The starting design is a 79-residue, three-helix minibinder set against a solute-binding protein family 3/N-terminal domain-containing protein from Cytophagales. Its second and third helices form most of the interface. Every structure and binding effect here is computed, not measured.

Target: MAHKIRLLLFLLLPLWGLSSCDKIPKDPEDSLEKVSGGTLDVGYSENPPWVVKGAQEPTGLEPEMIKAFAKTIKAKVQWHPGTEQQLLEALEKKELHLVVAGLTDDSPWKSKISFTRPYLTLEKKKHVFGVIMGENALVLELEKFLHKKEEELKKERP

Starting binder: GLSPPEQKREARRIRRRFRRRALAAGLPDVAKFVVGFTFHEGQKAIDEGASDEELAARVALAERPLNMFIEQIRRHTGQ

Predicted starting complex, target first:
Amino acid sequence: MAHKIRLLLFLLLPLWGLSSCDKIPKDPEDSLEKVSGGTLDVGYSENPPWVVKGAQEPTGLEPEMIKAFAKTIKAKVQWHPGTEQQLLEALEKKELHLVVAGLTDDSPWKSKISFTRPYLTLEKKKHVFGVIMGENALVLELEKFLHKKEEELKKERP
Amino acid sequence: GLSPPEQKREARRIRRRFRRRALAAGLPDVAKFVVGFTFHEGQKAIDEGASDEELAARVALAERPLNMFIEQIRRHTGQ
Repeated sequence: MAHKIRLLLFLLLPLWGLSSCDKIPKDPEDSLEKVSGGTLDVGYSENPPWVVKGAQEPTGLEPEMIKAFAKTIKAKVQWHPGTEQQLLEALEKKELHLVVAGLTDDSPWKSKISFTRPYLTLEKKKHVFGVIMGENALVLELEKFLHKKEEELKKERP
Repeated sequence: GLSPPEQKREARRIRRRFRRRALAAGLPDVAKFVVGFTFHEGQKAIDEGASDEELAARVALAERPLNMFIEQIRRHTGQ
């Protein structure tokens, strides 16, 4: 009896220590877990060539990147049109998971939403995706995807 | 229509042309990431049996941003 109880407690201690994550921000909405195998709600605002409005869903560089990301986590993308301000407000209210709008890291919204690290620098502008604030696992998973793609592209030759 | 190996060869020719245009415009990050990403997704689409219409749309998806970035740089730098 006592040996089995001590073994069970021993197996649980490493898990609790790993899951405590005292130095990692909390994910109060569990967004990555919920969207994986589920629905990823993505706001978009037309901003060619980053985002191009389409008949049923947007096209352009950023929607294509998000669709590729969504595949890696087995998520379906649901698209929500709006102005950049409306979409960033919806992110702040936790009504969207992501926003694509050709956003740059000099946005005044950085205190209210999360931005990814820049995936591209063009004309001294650093392009980012907007992500629901405090959901760091989702941000990190998207950044991991972008980094993996960058590494794959370095290996491809003409 | 083209077979998948022939589609991949044509896609590689188009990628080289777009990449050269980006580099000539002084846009190495566009050549590497933007052109590279769209071509990479195009290769997956070929493997997944995409129609000729979808593949043509993917070429346009790569070309439109390339043309716009080149034009933006040309206006700002006088090139």

Helix 2 lays Phe33, Val34 and Phe37 across a largely hydrophobic target surface that includes Leu61, Met65, Tyr119 and Leu153. Further along, binder His40 hydrogen-bonds to target Glu156, and binder Glu41 and Glu48 pair with target Lys149 and Lys71. Helix 3 covers the target loop from Pro48 to Trp50 and reaches target Glu123, while helix 1 meets the end of the target chain at Arg157 and Pro158.

## Variant 1: R19P + F39I

Compared with the starting design, R19P + F39I produces far looser predicted binding. Binder Arg19 originally rests on target Pro158, and binder Phe39 only grazes target Glu156. The variant has no reliable pose, so its contacts cannot be read. Proline lacks a backbone amide hydrogen and may disrupt helix 1, but the two substitutions cannot be separated. The start remains the running best.

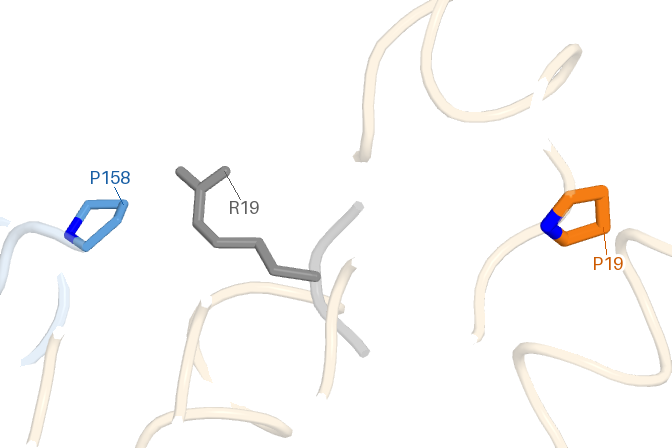
R19P laid onto the earlier pose near target Pro158, with the old side chain gray, the new one orange and the target blue. These views use one predicted model apiece and draw its polar contacts as dashes; the text counts only contacts that most of the models share.

## Variant 2: D29E

With D29E, the modelled interface is better than that of the running best. At the start of helix 2, either acid only skims target Leu120 and Thr121, though the longer glutamate also reaches Leu122. Binder Val30 now settles against that leucine, while binder Leu61 loses its packing. The benefit may come from a shift in how the helix sits. D29E is carried forward.

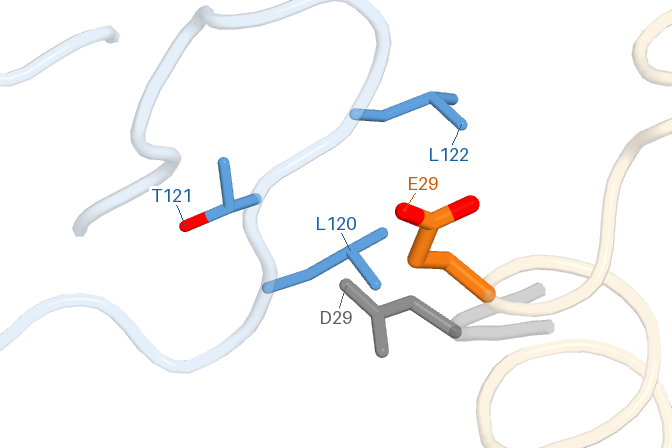
D29E beside target Leu120, Thr121 and Leu122.

## Variant 3: I73H + H76R

I73H + H76R is predicted to bind far more tightly than the running best. Near the end of helix 3, position 73 trades packing against target Leu122 for a hydrogen bond to target Glu123. Binder Arg76 forms a salt bridge with the same glutamate, which its predecessor hardly reaches in the running best. Binder Met68 also gains target Val52, and binder Gln72 bonds to the backbone of target Pro48. Two polar partners plausibly suit this loop carboxylate, and both substitutions are kept.

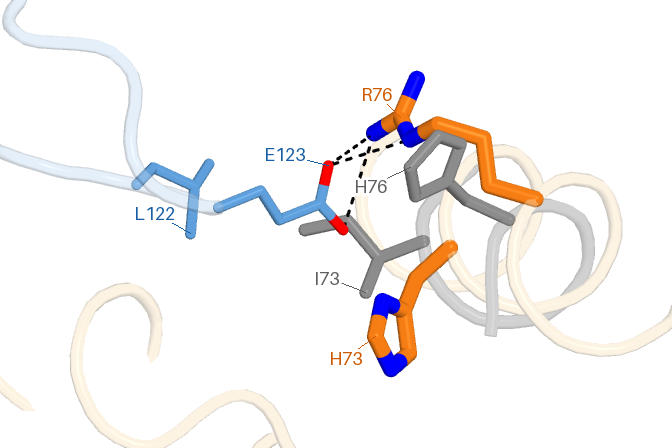
I73H + H76R with target Leu122 and Glu123.

## Variant 4: H73L

The computed affinity of H73L declines sharply relative to the running best. Leucine cannot hydrogen-bond to target Glu123, and the binder's recent contacts with target Val52 and Pro48 disappear too. This single substitution shows that His73 matters in the model, probably because its polar ring helps position helix 3. Histidine stays.

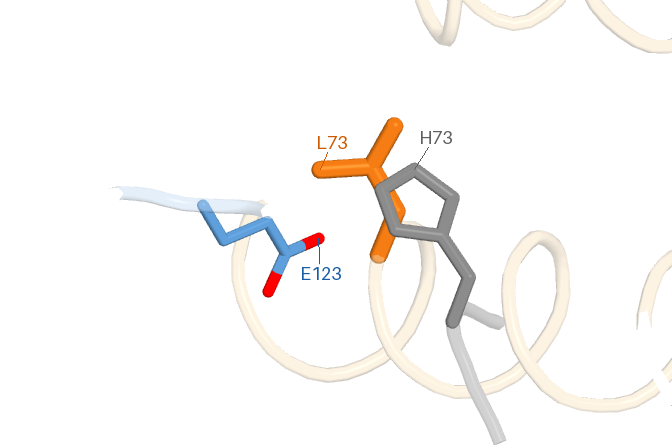
H73L next to target Glu123.

## Variant 5: E41Y + R76A

For E41Y + R76A, the prediction is much weaker binding than the running best. On helix 2, Tyr41 lies against target Ala68 and Lys149 but gives up the salt bridge to that lysine. On helix 3, Ala76 is too short to reach target Glu123. Losing two charge pairs is the likely cost, though the share of each is unknown.

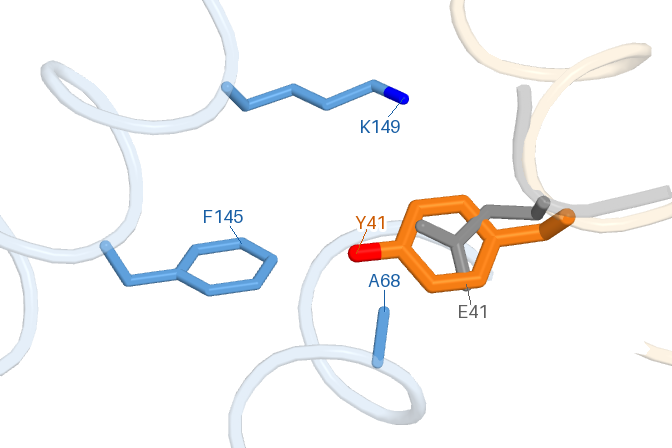
E41Y among target Ala68, Phe145 and Lys149.

## Variant 6: F33R

Binding after F33R is expected to be far worse than that of the running best. Binder Phe33 nests among target Met65, Tyr119, Leu120 and Leu153. Arginine still lies against Leu120, and finds a salt bridge to target Glu150 and a hydrogen bond to the Tyr119 backbone, but it loses the other packing. Those polar bonds apparently cannot repay the removal of an aromatic ring from a hydrophobic pocket.

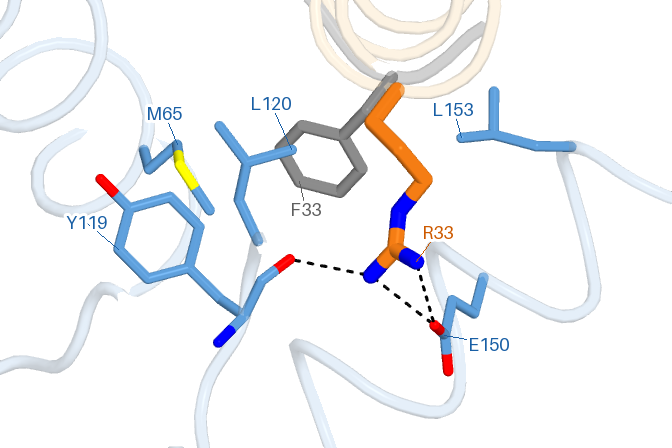
F33R among target Met65, Tyr119, Leu120, Glu150 and Leu153.

## Variant 7: E29Q + Q72I

Set against the running best, E29Q + Q72I gives looser predicted binding. Binder Glu29 by now packs against target Leu122, whereas glutamine only brushes it. On helix 3, Ile72 contacts target Pro49 but cannot keep the hydrogen bond to the Pro48 backbone. Either loss could be responsible, and neither substitution is kept.

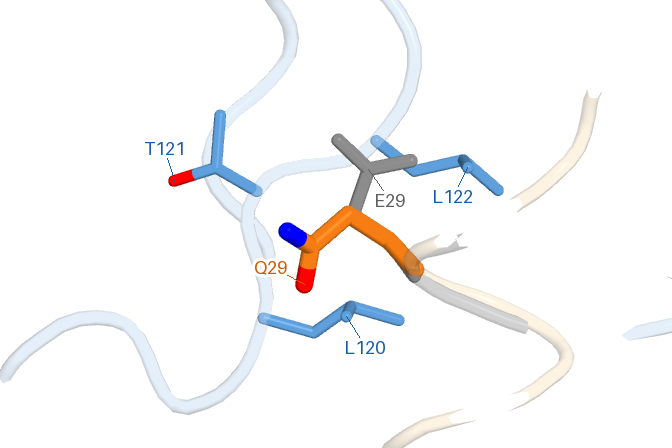
E29Q alongside target Leu120, Thr121 and Leu122.

## Variant 8: G36K + E41Q

The modelled interface of G36K + E41Q is far worse than that of the running best. In the middle of helix 2, Lys36 reaches the backbone of target Leu153 and Glu156, making hydrogen bonds where glycine scarcely touches. Binder Gln41, similar in size to glutamate but neutral, loses the salt bridge to target Lys149. The missing charge is a reasonable suspect, but the added lysine may carry its own cost.

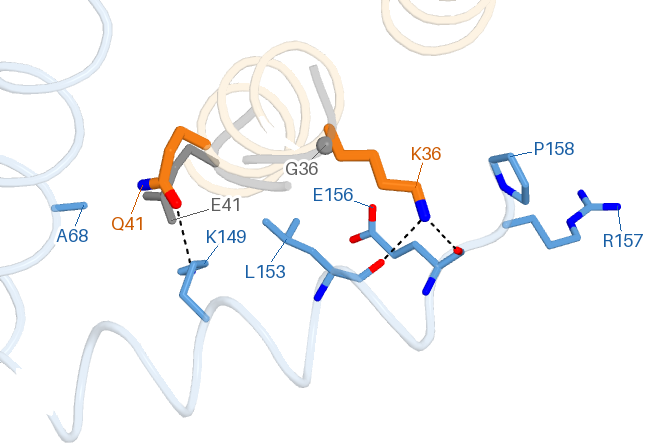
G36K + E41Q with target Ala68, Lys149, Leu153 and Glu156.

## Variant 9: V34N

V34N comes out far looser than the running best in the prediction. Binder Val34 sits against target Leu61, and asparagine keeps only a glancing contact. The likely problem is polarity: an amide wants hydrogen-bond partners, and a leucine side chain offers none.

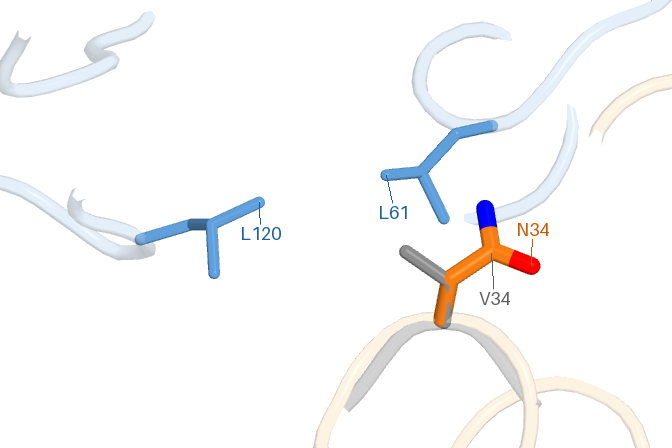
V34N near target Leu61 and Leu120.

## Variant 10: K44I + R64E

The computed affinity of K44I + R64E improves over the running best. Binder Lys44, on helix 2, sits close to target Lys149, and isoleucine removes that pairing of like charges while making little contact itself. Position 64 on helix 3 lies at the rim near target Thr59, with only faint contact before or after. Relief of repulsion is plausible, although neither substitution is tested alone. Both are carried forward.

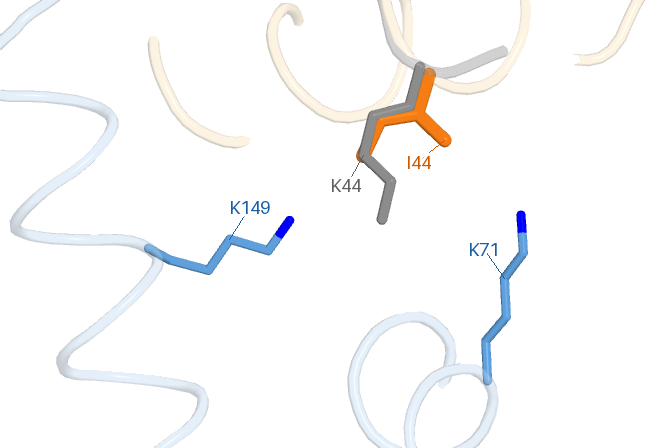
K44I near target Lys71 and Lys149.

## Variant 11: F37Q

For F37Q, predicted binding is greatly weakened relative to the running best. Binder Phe37 spans target Glu64, Met65 and Lys149, while glutamine hardly engages the first two and misses the third. Binder Phe33 also slips off target Leu153, and binder Val34 off target Leu61. The ring seems both to fill the space between two target helices and to keep its neighbours seated.

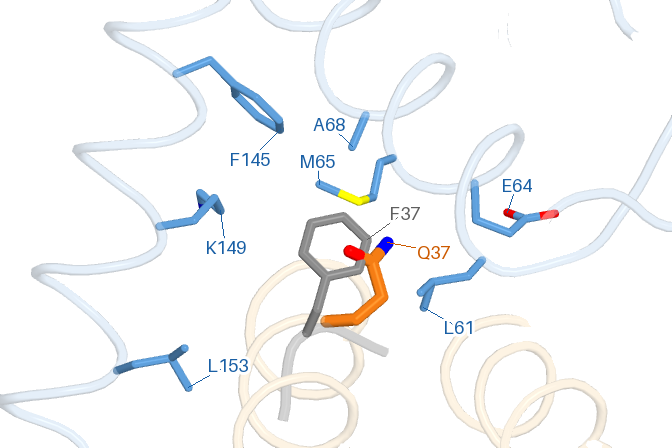
F37Q among target Leu61, Glu64, Met65, Lys149 and Leu153.

## Variant 12: K32D + Q72P

Binding after K32D + Q72P is predicted to be on par with that of the running best. Position 32 on helix 2 only grazes target Leu153 with either charge. Binder Pro72 loses the bond to target Pro48, and binder His73 and Arg76 lose theirs to target Glu123. Binder His40 and Phe69 gain some packing, but the contacts do not really explain why so much loss is tolerated. Neither substitution is carried forward.

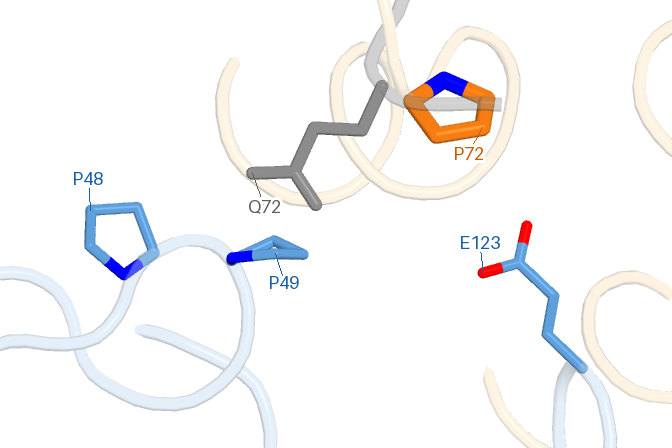
Q72P with target Pro48, Pro49 and Glu123.

## Variant 13: V30A + E41F

Compared with the running best, V30A + E41F yields far looser modelled binding. On helix 2, the smaller Ala30 still contacts target Leu122. Binder Phe41 packs against target Met65, Ala68, Phe145 and Lys149, but the salt bridge is gone, and binder Phe33 loses target Met65 and Tyr119. The new ring may disturb the existing fit, though the trimmed valine could contribute as well.

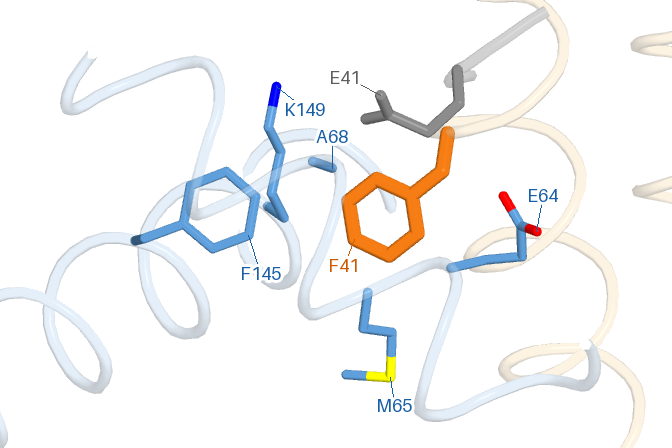
E41F among target Glu64, Met65, Ala68, Phe145 and Lys149.

## Variant 14: F37W + F69R

With F37W + F69R, the predicted interface is much poorer than that of the running best. Binder Trp37 leaves target Glu64 and spreads onto Leu61, Phe145 and Leu153. On helix 3, Arg69 gains a salt bridge to target Glu123 but abandons the phenylalanine's packing against target Trp50 and Leu122. That trade resembles F33R, though an oversized tryptophan could also be at fault.

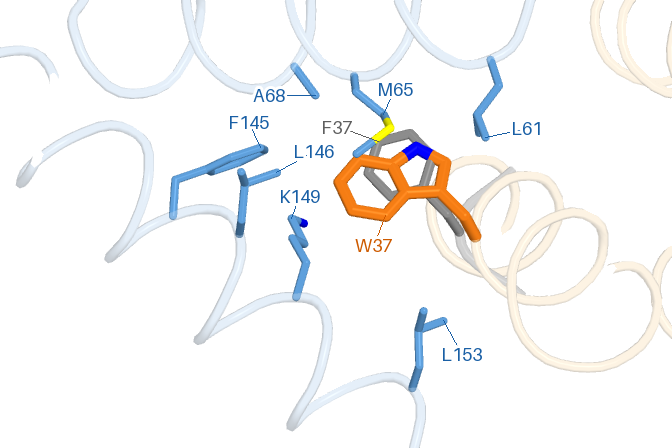
F37W among target Leu61, Met65, Phe145, Lys149 and Leu153.

## Variant 15: L27G + F37H

L27G + F37H is expected to bind far more loosely than the running best. Binder Leu27, in the loop before helix 2, has only slight contact with target Leu122 and Glu123, whereas binder Phe37 is central. The variant cannot be placed with confidence. A smaller, more polar ring may fill the site poorly, and glycine may loosen the binder's own fold.

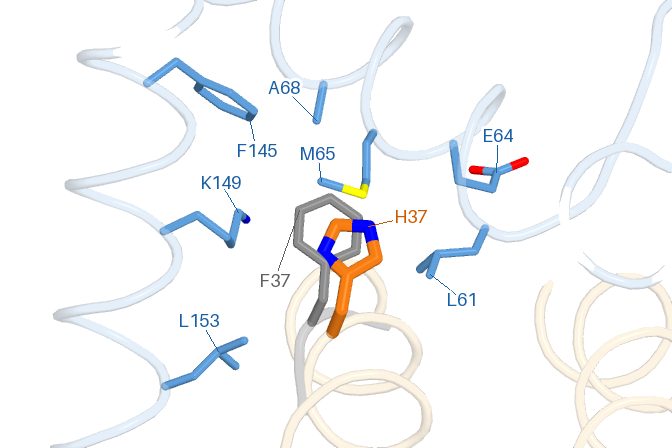
F37H with target Leu61, Glu64, Met65, Phe145 and Lys149.

## Variant 16: R15H

The computed affinity of R15H is about level with the running best. Binder Arg15 forms a salt bridge to target Glu156 and a hydrogen bond to the Arg157 backbone, while histidine makes no lasting contact. These helix 1 bonds seem to add little, perhaps because water competes for them at the edge of the interface. Arg15 is retained.

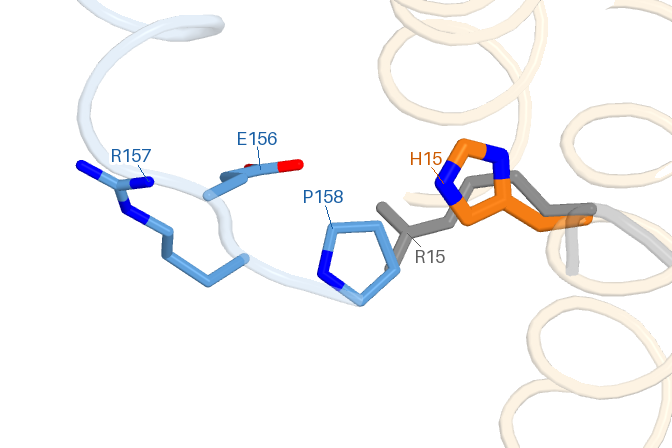
R15H near target Glu156, Arg157 and Pro158.

## Variant 17: K32D + P65I

For K32D + P65I, the prediction is improved binding relative to the running best. Binder position 32 again only brushes target Leu153. In helix 3, Pro65 skims target Pro49 and Gly60, whereas Ile65 packs against Gly60 and Leu61. Binder Phe69 joins it on that leucine, though binder Gln72 loses its bond to the target backbone. Isoleucine adds hydrophobic surface and restores a backbone amide hydrogen, making it the likelier contributor, but it is not tested alone. Both substitutions are kept.

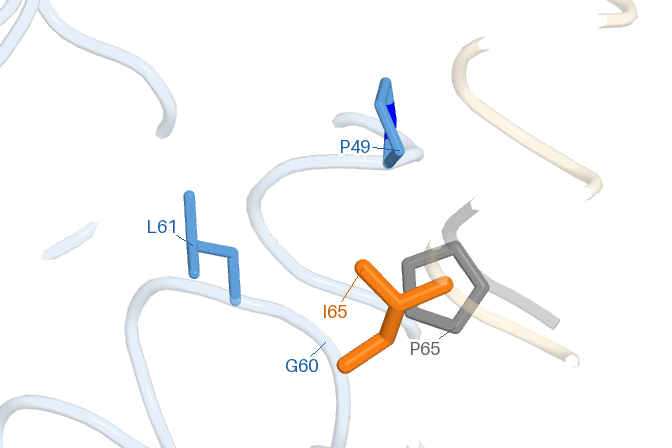
P65I beside target Pro49, Gly60 and Leu61.

## The resulting design

The overall best is variant 17, carrying D29E + K32D + K44I + R64E + P65I + I73H + H76R. It is predicted to bind far better than the start, with a confidently modelled interface.

Final binder: GLSPPEQKREARRIRRRFRRRALAAGLPEVADFVVGFTFHEGQIAIDEGASDEELAARVALAEEILNMFIEQHRRRTGQ

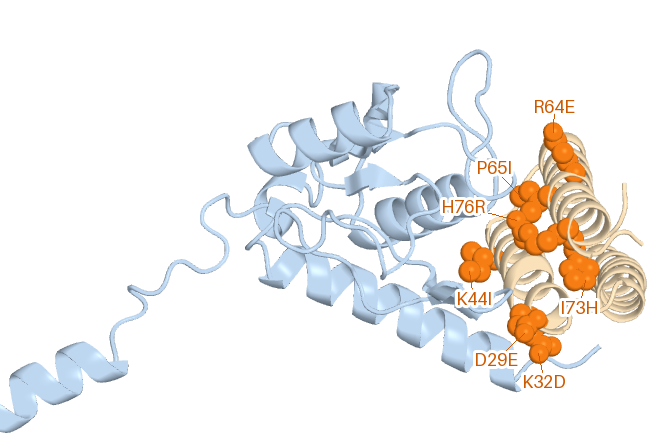
The whole final complex, with the target pale blue, the binder pale orange and side chains that differ from the start as orange spheres.

## What this target wants

The predictions favor a hydrophobic centre on binder helix 2: phenylalanines at 33 and 37 around target Met65, and valine at 34 against target Leu61. This is the firmest lesson, since a single polar replacement at any of the three is very costly. On helix 3, Ile65 and Phe69 extend that nonpolar surface, though their support comes from paired substitutions.

Around this centre, the predictions favor complementary polar groups. Binder His73 and Arg76 face target Glu123, with direct evidence for the histidine, although one variant loses both bonds without apparent penalty. Near target Lys149, the favored binder has glutamate at 41 and an uncharged residue at 44. Every variant replacing Glu41 fares far worse, always alongside a second change. Binder position 15, and probably 32, is more forgiving.

The models argue against putting polar or charged groups in the hydrophobic centre and, more tentatively, against a positive charge beside target Lys149 or a proline within helix 1. They also give little reason to chase a new salt bridge at the expense of well-seated aromatic packing.